User: How does this antibody Fv sit on its target, an Elusimicrobiota dinitrogenase iron-molybdenum cofactor biosynthesis domain-containing protein?

Target: MIIAATSMGETLDSAFCEKFGRAPYFIIYDTSSSSFKAVKNSAVLLDSGAGPEAVRQLSSFGVQILLAGHIGGNASSALEAAKIKAVTGFSSSKTVEQVLSDFGKNPE

Starting design: VH: EVHLVESGGALVKPGGSLKLSCAASGFRFDLSILSWVRQTPDKRLEWVATISYDGSKKYYPDSVKGQFTISRDNAKNTLYLQMSSLKSEDTAMYYCSIKGILGGTYWGQGTSVTVSS VL: DVLMTQTPLSLPVSLGDQASISCKSSQSLLDSNGISDFEWYLQKPGQSPKLLVYKVSKRQSGVPDRFSGSGSGTDFTLKISRVEAEDLGTYYCFQSYGNSSAFGGGTKLEIK

Structure prediction before any mutation:
């Protein structure tokens, strides 16, 4: 299972980023290997359309689930089109690792 | 809190069949890699099966391949082990285990299987 | 299948001693990223096995820092810096590599 989280930095100890389209980094986490990689979000540099471009990047890494703070309407439409499930409401008061742990413990 | 409860262990005759269950709660079952492990009377631990989160991949050691079948029902949060053609060597305490999303492993208390004539 | 050879089979100690347990695999456990999915377990009498260390050297939550794992490739070691009574029991190594997994044969840590 490939899970993405929006991050202020390049490690699991980094603060979670509540912004989606202009988050500095994505942490791409593979649950099968319990490993991750950090990807610098190129959409940060765009004048407009950061949300849909961020979704394109996540789709290119095979992301199936996105952990985010807030998702705007254009990003939400793009996520649905890419078949990426968004789980929202996570806070920058937590690290990426804490958000992943909370998500793993929360049966829906 | 992670809870794993195995059931279905019994005394069976050689050549018999048995289906074990593991009821799970307190975690996202549908995102978890699950395994069965057994401990024989001499205290050796043996891995016997692993199943991917969606059930699409199943792995077995050569010693039980073709004899045991692992399966899961994500709607019921339940893991299964179907055992057939049971032999005395299959006598063991059977545990289900779960690998957490960040790593780490949780085990149940086990269910006892005895194969005896 | 990967074979795991664990030594010693029995390790008698006095409380407060340092203890060292070795595990060797029949083939390298390094994946393409230089990572090994290698674990240590403790089983106390009447209990299920409990994870102590994963990914060679990472301690599971709640495991005291007197436990340390190390190793690479085929050779792995668990050290206990000061053995306490609660540490007594049987230790198992475990690997998951490719499509298979295997346990070591066990090391019984017991009082002299």
């Amino acid at each position: 299972m490939i899970i993405a989280a929006t991050s202020m930095g390049e490690t699991l100890d980094s603060a979670f980023c509540e912004k989606f389209g202009r988050a500095p980094y994505f942490i791409i986490y593979d649950t099968s290997s319990s490993s991750f990689k950090a990807v610098k979000n190129s959409a940060v540099l765009l004048d407009s359309g950061a949300g849909p471009e961020a979704v394109r990047q996540l789709s290119s890494f095979g992301v199936q689930i996105l952990l985010a703070g807030h998702i705007g309407g254009n990003a939400s439409s793009a996520l649905e089109a890419a078949k990426i499930k968004a789980v929202t409401g996570f806070s920058s008061s937590k690290t990426v690792e804490q958000v992943l742990s909370d998500f793993g413990k929360n049966p829906e | 809190e992670v809870h794993l409860v195995e059931s279905g262990g019994a005394l069976v005759k050689p050549g018999g069949s048995l289906k074990l269950s593991c009821a799970a709660s307190g975690f996202r079952f549908d995102l978890s890699i699950l395994s069965w492990v057994r401990q024989t009377p001499d205290k050796r631990l043996e891995w016997v099966a692993t199943i991917s989160y969606d059930g699409s991949k199943k792995y077995y050691p050569d010693s039980v391949k073709g004899q045991f079948t692992i399966s899961r029902d994500n709607a019921k949060n339940t893991l299964y082990l179907q055992m057939s053609s049971l032999k005395s060597e299959d006598t063991a305490m059977y545990y289900c285990s779960i690998k957490g999303i960040l790593g780490g492993t949780y085990w149940g208390q086990g269910t006892s299987v005895t194969v005896s004539s | 299948d990967v074979l795991m050879t664990q030594t010693p089979l029995s390790l008698p100690v006095s409380l407060g001693d340092q203890a060292s347990i070795s595990c060797k695999s029949s083939q390298s456990l390094l994946d393409s990223n230089g990572i090994s999915d290698f674990e240590w377990y403790l089983q106390k009498p009447g209990q299920s096995p409990k994870l102590l260390v994963y990914k060679v050297s990472k301690r599971q939550s709640g495991v005291p820092d007197r436990f340390s794992g190390s190793g690479s490739g085929t050779d792995f070691t668990l050290k206990i810096s000061r053995v306490e009574a609660e540490d007594l029991g049987t230790y198992y190594c475990f690997q998951s590599y490719g499509n298979s997994s295997a346990f070591g044969g066990g090391t019984k840590l017991e009082i002299k």

Reply: The structures and binding effects here are all predicted, not measured. Numbering runs sequentially along each chain; binder residues are marked heavy or light, and unmarked ones are the target's.

In CDR-H1, heavy Arg28 lies against Phe103, Gly104 and Asn106, forming a salt bridge with Glu108 near the like-charged Lys85. In CDR-H3, heavy Ile101 and Leu102 bridge Tyr29 and the target's last helix. Light Lys55 hydrogen-bonds to Ser33's backbone.

User: The first trial combines heavy R28W, heavy G100F and light D37F. Besides that arginine, it replaces a glycine grazing Ser34 and an aspartate without steady contact. Does binding get worse or better?

Reply: Much worse, most likely. No reliable pose emerges, so the starting design remains the baseline. Three new aromatics may be hard to accommodate here, but none can be blamed individually.

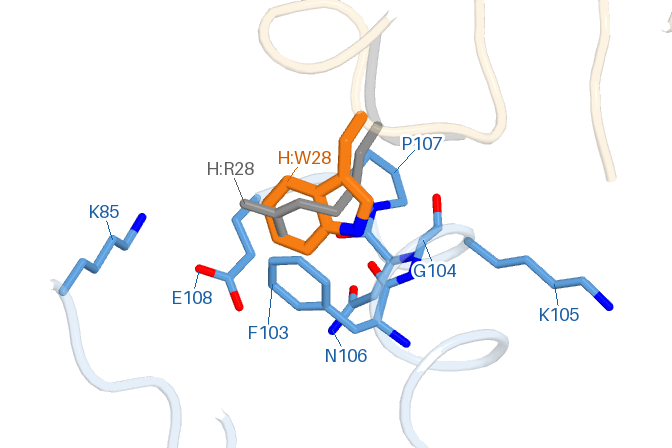
Heavy R28W laid onto the baseline pose near Lys85 and Glu108, with old side chains gray, new orange and target residues blue. These views use one predicted model apiece and draw its polar contacts as dashes; the text goes by what most predictions agree on, which may be fewer bonds.

User: Heavy Leu31 touches Met1, Ile65 and Phe103, and heavy Tyr53 touches Met1. Do heavy L31V, Y53H and G100F improve binding?

Reply: Yes, predicted binding goes up, and this becomes the baseline. Heavy Val31 and His53 stay on Met1, while heavy Phe100 reaches Lys105. Heavy Leu102 gains Leu12 and light Asn33 bonds to Phe36's backbone, though some contacts disappear. Broader packing may explain the gain.

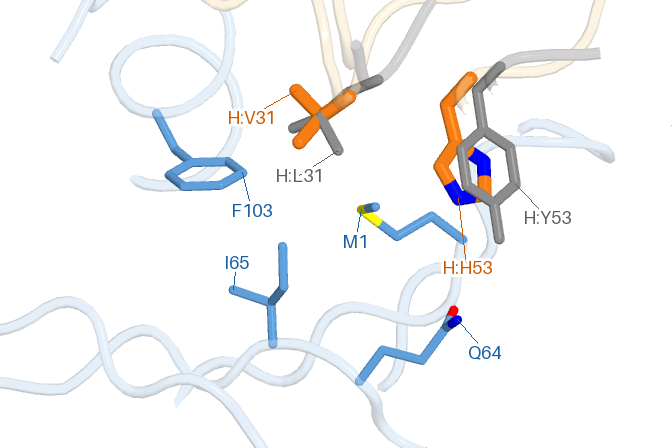
Heavy L31V and Y53H beside Met1, Ile65 and Phe103.

User: Choose a label for heavy L102D with light D31L and K55N: beneficial, detrimental or neutral. The leucine contacts Leu12, Tyr29, Glu97 and Leu100; the aspartate brushes Ser34; the lysine now has no steady partner.

Reply: Strongly detrimental in the prediction, with no dependable pose. Aspartate would plausibly suit this greasy patch poorly and repel Glu97.

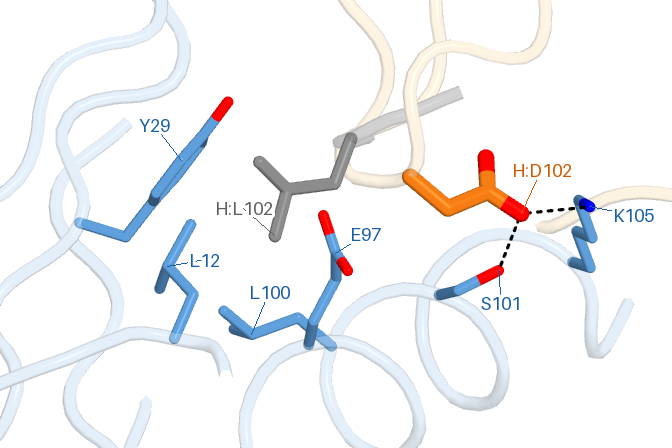
Heavy L102D among Leu12, Tyr29, Glu97 and Leu100.

User: Are heavy D30L, heavy I101D and light N33G worse or better? The original residues respectively graze Met1, nestle against Tyr29, Thr31 and Leu100, and bond to Phe36's backbone.

Reply: Far worse, most likely. The binder moves, with heavy Asp101 pairing with Lys94 near the like-charged Asp102. Losing a hydrophobic anchor probably contributes.

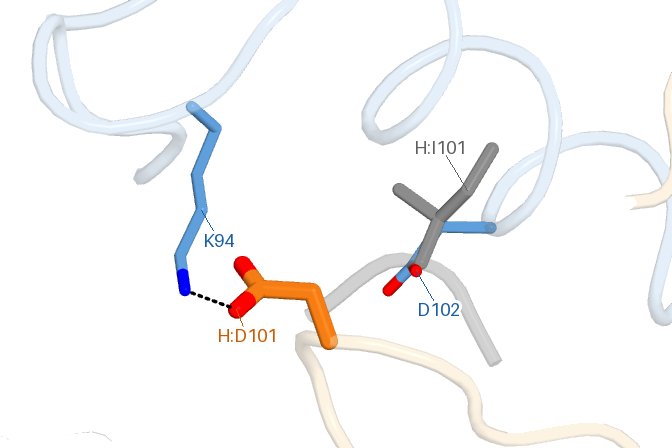
Heavy I101D near Lys94 and Asp102, with the old binder laid onto the variant's pose.

User: Do heavy F27Y, R28M and H53I help? The phenylalanine rests on Lys105, the arginine bonds to the backbone from Phe103 onward, and the histidine touches Met1.

Reply: No, predicted binding is much worse, and placement is uncertain. Methionine cannot reproduce arginine's side-chain hydrogen bonds, which may be part of the cost.

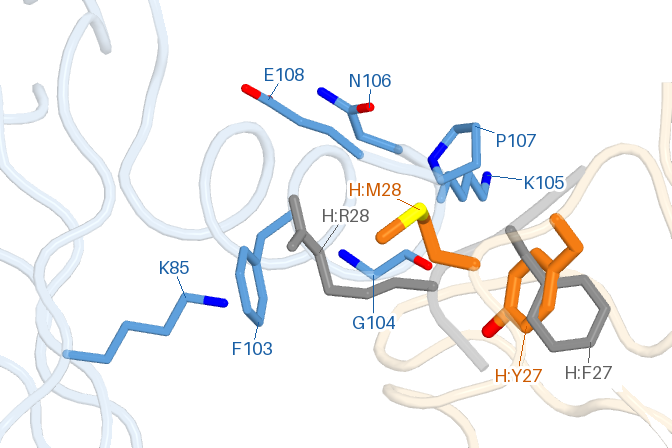
Heavy R28M and F27Y laid onto the baseline pose near Phe103, Lys105 and Glu108.

User: Which label fits heavy R28V, D30G and V31I? They replace that same arginine, the aspartate skimming Met1, and the valine against Met1 and Phe103.

Reply: Detrimental, by a large predicted margin. Heavy Ile31 keeps valine's partners, but heavy Val28 reaches only Gly104 and Pro107. It seems too short to replace arginine's bonding network.

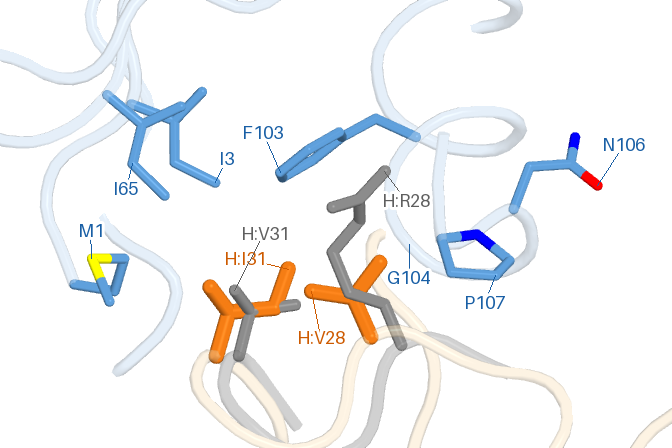
Heavy R28V and V31I near Met1, Phe103, Gly104 and Pro107.

User: Are heavy V31I, H53Y and F100G worse or better? The first two positions currently contact Met1, and the third Lys105.

Reply: Most likely neither, so the baseline stays. Heavy Tyr53 bonds to Gln64 and heavy Ile101 regains a backbone bond to Tyr29, while heavy Gly100 loses Lys105 and heavy Leu102 loses Leu12. Gains and losses apparently balance, so the ring at heavy 100 is not indispensable.

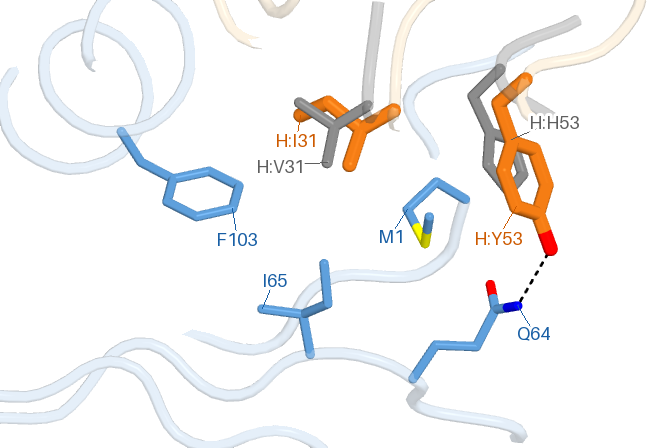
Heavy V31I and H53Y beside Met1, Gln64 and Phe103.

User: Do heavy H53W, I101N and L102V strengthen binding? They alter a Met1 contact and both CDR-H3 residues lying on Tyr29 and Leu100.

Reply: No, it is predicted to fall sharply, without a trustworthy pose. Polar asparagine and shorter valine probably cover that hydrophobic patch poorly, though tryptophan's bulk could also matter.

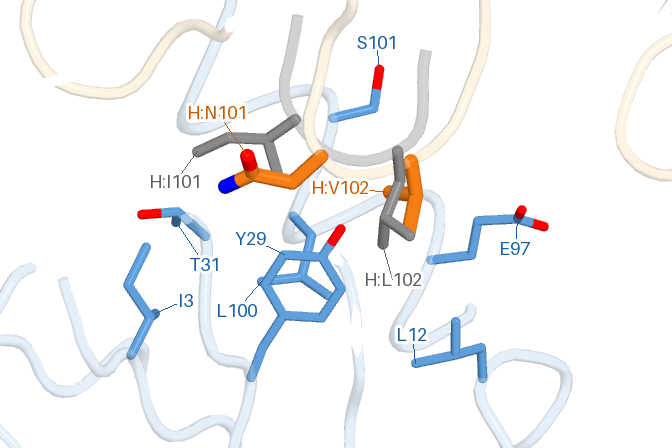
Heavy I101N and L102V near Tyr29, Thr31 and Leu100.

User: How would you label heavy F27K, R28H and F100E? Both phenylalanines lean on Lys105, and the arginine holds the target's tail.

Reply: Strongly detrimental, by prediction, with no settled pose. Heavy Lys27 might repel Lys105, and heavy Glu100's opposite charge does not rescue the combination.

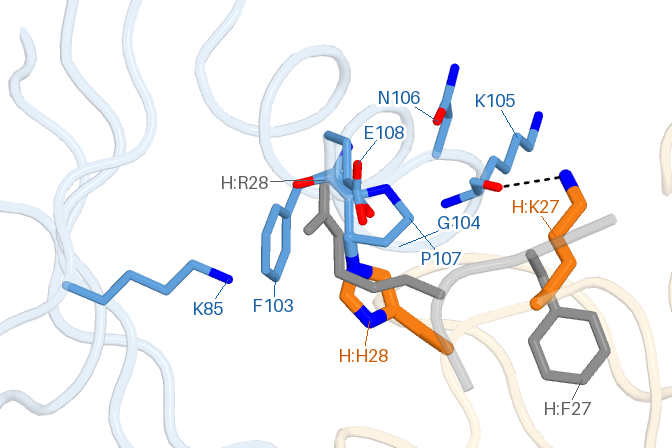
Heavy R28H and F27K around Phe103, Lys105 and Glu108.

User: Are heavy I101R, heavy L102H and light D37Y worse or better? The heavy pair covers Tyr29 and Leu100; the aspartate just reaches Ser34.

Reply: Much worse, most likely, and the binder cannot be placed reliably. Charged or polar groups again seem ill-suited to the CDR-H3 patch.

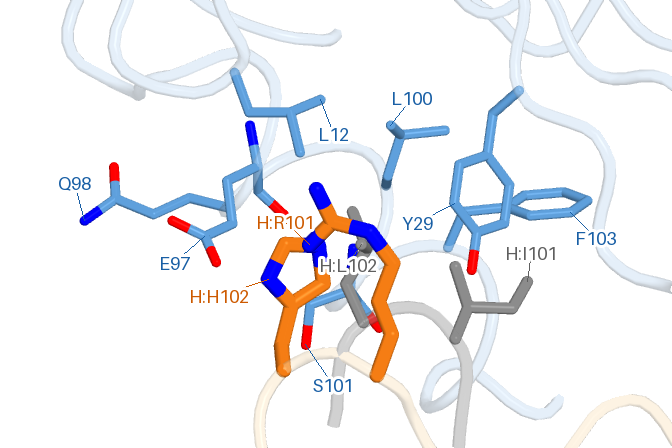
Heavy I101R and L102H laid onto the baseline pose near Tyr29, Glu97 and Leu100.

User: Do heavy R28Y, I33V and F100Y improve things? The arginine grips the tail, the isoleucine brushes Thr31 and Ser32, and the phenylalanine meets Lys105.

Reply: No, modelled binding drops steeply. Two mutations are conservative, which casts suspicion on heavy Tyr28, but without a credible pose the cause stays open.

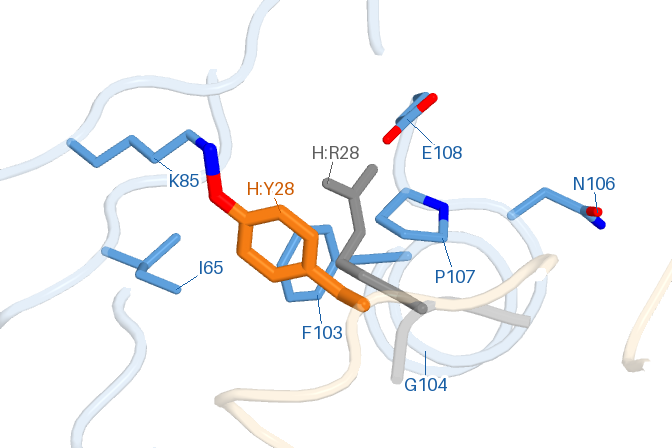
Heavy R28Y near Lys85, Phe103 and Glu108.

User: What label goes to heavy R28W, heavy D30S and light D31N? Besides the tail-binding arginine, they replace aspartates grazing Met1 and Ser34, respectively.

Reply: Beneficial in the prediction, and all three enter the baseline. Heavy Trp28 spreads over Lys85, Val87, Phe103 and Pro107, hydrogen-bonding to Glu108 and Asn106's backbone. Light Asn31 bonds to the backbone of Ser33 and Ser34.

The broad indole may fill this site without repelling Lys85, while heavy Ser30 removes a negative charge near Glu108. R28W also belonged to the first trial's losing combination, so context evidently matters.

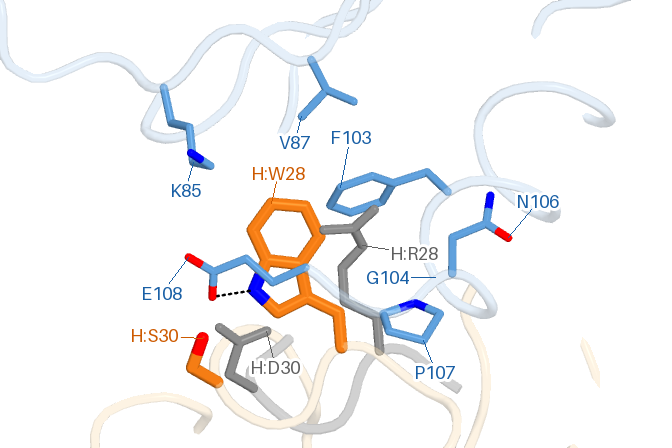
Heavy R28W and D30S near Lys85, Val87, Phe103 and Glu108.

User: Are heavy I33R, heavy K57S and light D37F worse or better? The isoleucine now sits against Thr31, the lysine has no steady contact, and the aspartate hydrogen-bonds to Ser34.

Reply: Better, most likely, making this the baseline. Light Phe37 lies against Ser34, and heavy Trp28 adds packing with Gly104. Heavy Arg33 only skims Thr31 and Ser32, and heavy Ser57 makes no steady contact. Closer packing may help, but these contacts don't fully explain the gain.

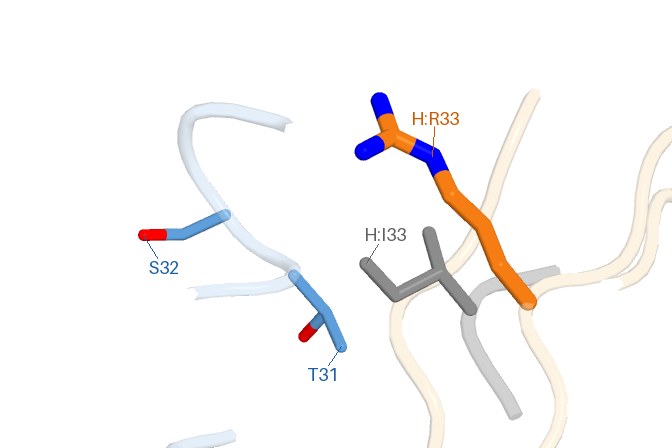
Heavy I33R beside Thr31 and Ser32.

User: Do heavy G103L, light N33S and light F37V help? The glycine grazes Ser101, the asparagine contacts Ser35 and Phe36, and the phenylalanine covers Ser34.

Reply: No, predicted binding is worse. Heavy Leu103 reaches Ser101 and Lys105, and light Ser33 keeps its partners. However, light Val37 scarcely meets Ser34, and heavy Trp28 loses Gly104. Those losses probably outweigh the additions.

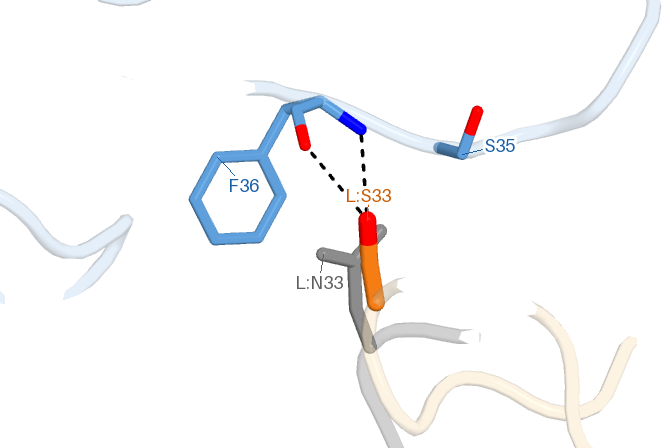
Light N33S beside Ser35 and Phe36.

User: And the label for heavy R33F, heavy L102F and light I35T? The arginine skims Thr31 and Ser32, the leucine occupies the Tyr29 patch, and the isoleucine brushes Leu12 and Phe36.

Reply: Detrimental, according to the prediction. Heavy Phe33 rests on Thr31, and heavy Phe102 keeps leucine's partners and adds Ser101, while light Thr35 loses touch. The contacts offer no clear explanation; more of them need not mean a better fit.

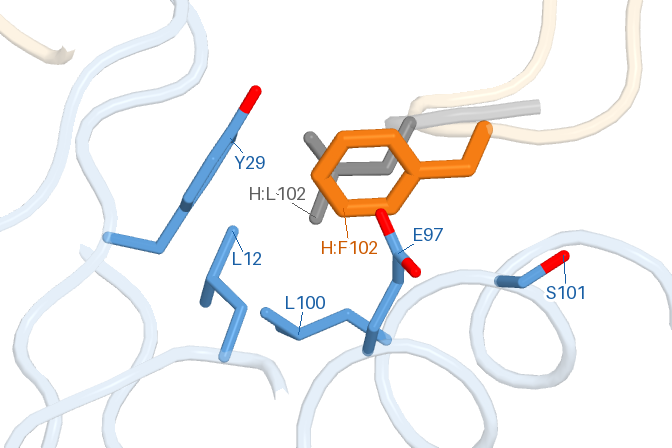
Heavy L102F among Leu12, Tyr29, Leu100 and Ser101.

User: Which design comes out best overall?

Reply: The one carrying heavy R28W, D30S, L31V, I33R, Y53H, K57S and G100F, with light D31N and D37F. It is predicted to bind far better than the start, with a confidently modelled interface.

Final design: VH: EVHLVESGGALVKPGGSLKLSCAASGFWFSVSRLSWVRQTPDKRLEWVATISHDGSSKYYPDSVKGQFTISRDNAKNTLYLQMSSLKSEDTAMYYCSIKFILGGTYWGQGTSVTVSS VL: DVLMTQTPLSLPVSLGDQASISCKSSQSLLNSNGISFFEWYLQKPGQSPKLLVYKVSKRQSGVPDRFSGSGSGTDFTLKISRVEAEDLGTYYCFQSYGNSSAFGGGTKLEIK

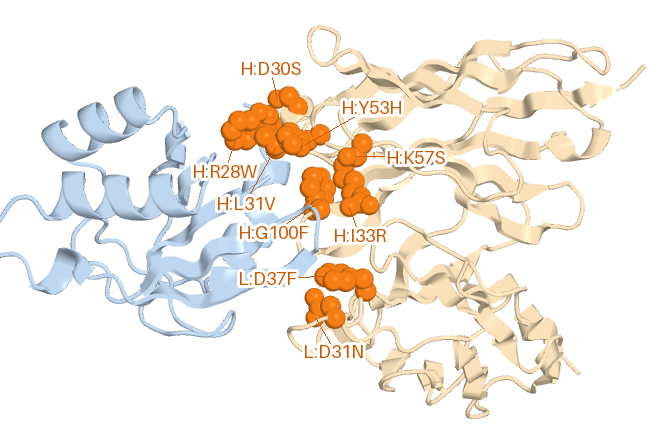
The whole final complex, with the target pale blue, the binder pale orange and side chains differing from the start as orange spheres.

User: What does this target want from a binder?

Reply: The predictions favor medium-sized aliphatics, heavy Ile101 and Leu102, over Tyr29 and Leu100. Heavy 28 seems to need a large side chain that both packs and hydrogen-bonds near Phe103 and the tail: arginine, or tryptophan in suitable company. Heavy Phe27 and Phe100 meet Lys105, while heavy Val31 and His53 cover Met1, with some room for alternatives.

On the light chain, the favored design uses Asn31 and Asn33 to bond to the target's Ser34 and Phe36 backbone, Phe37 for packing, and Lys55 for a salt bridge with Glu97.

The predictions argue against polar or charged residues at heavy 101 and 102, and against methionine, valine, histidine or tyrosine at heavy 28. Every mutation came in a group, so these preferences remain inferences.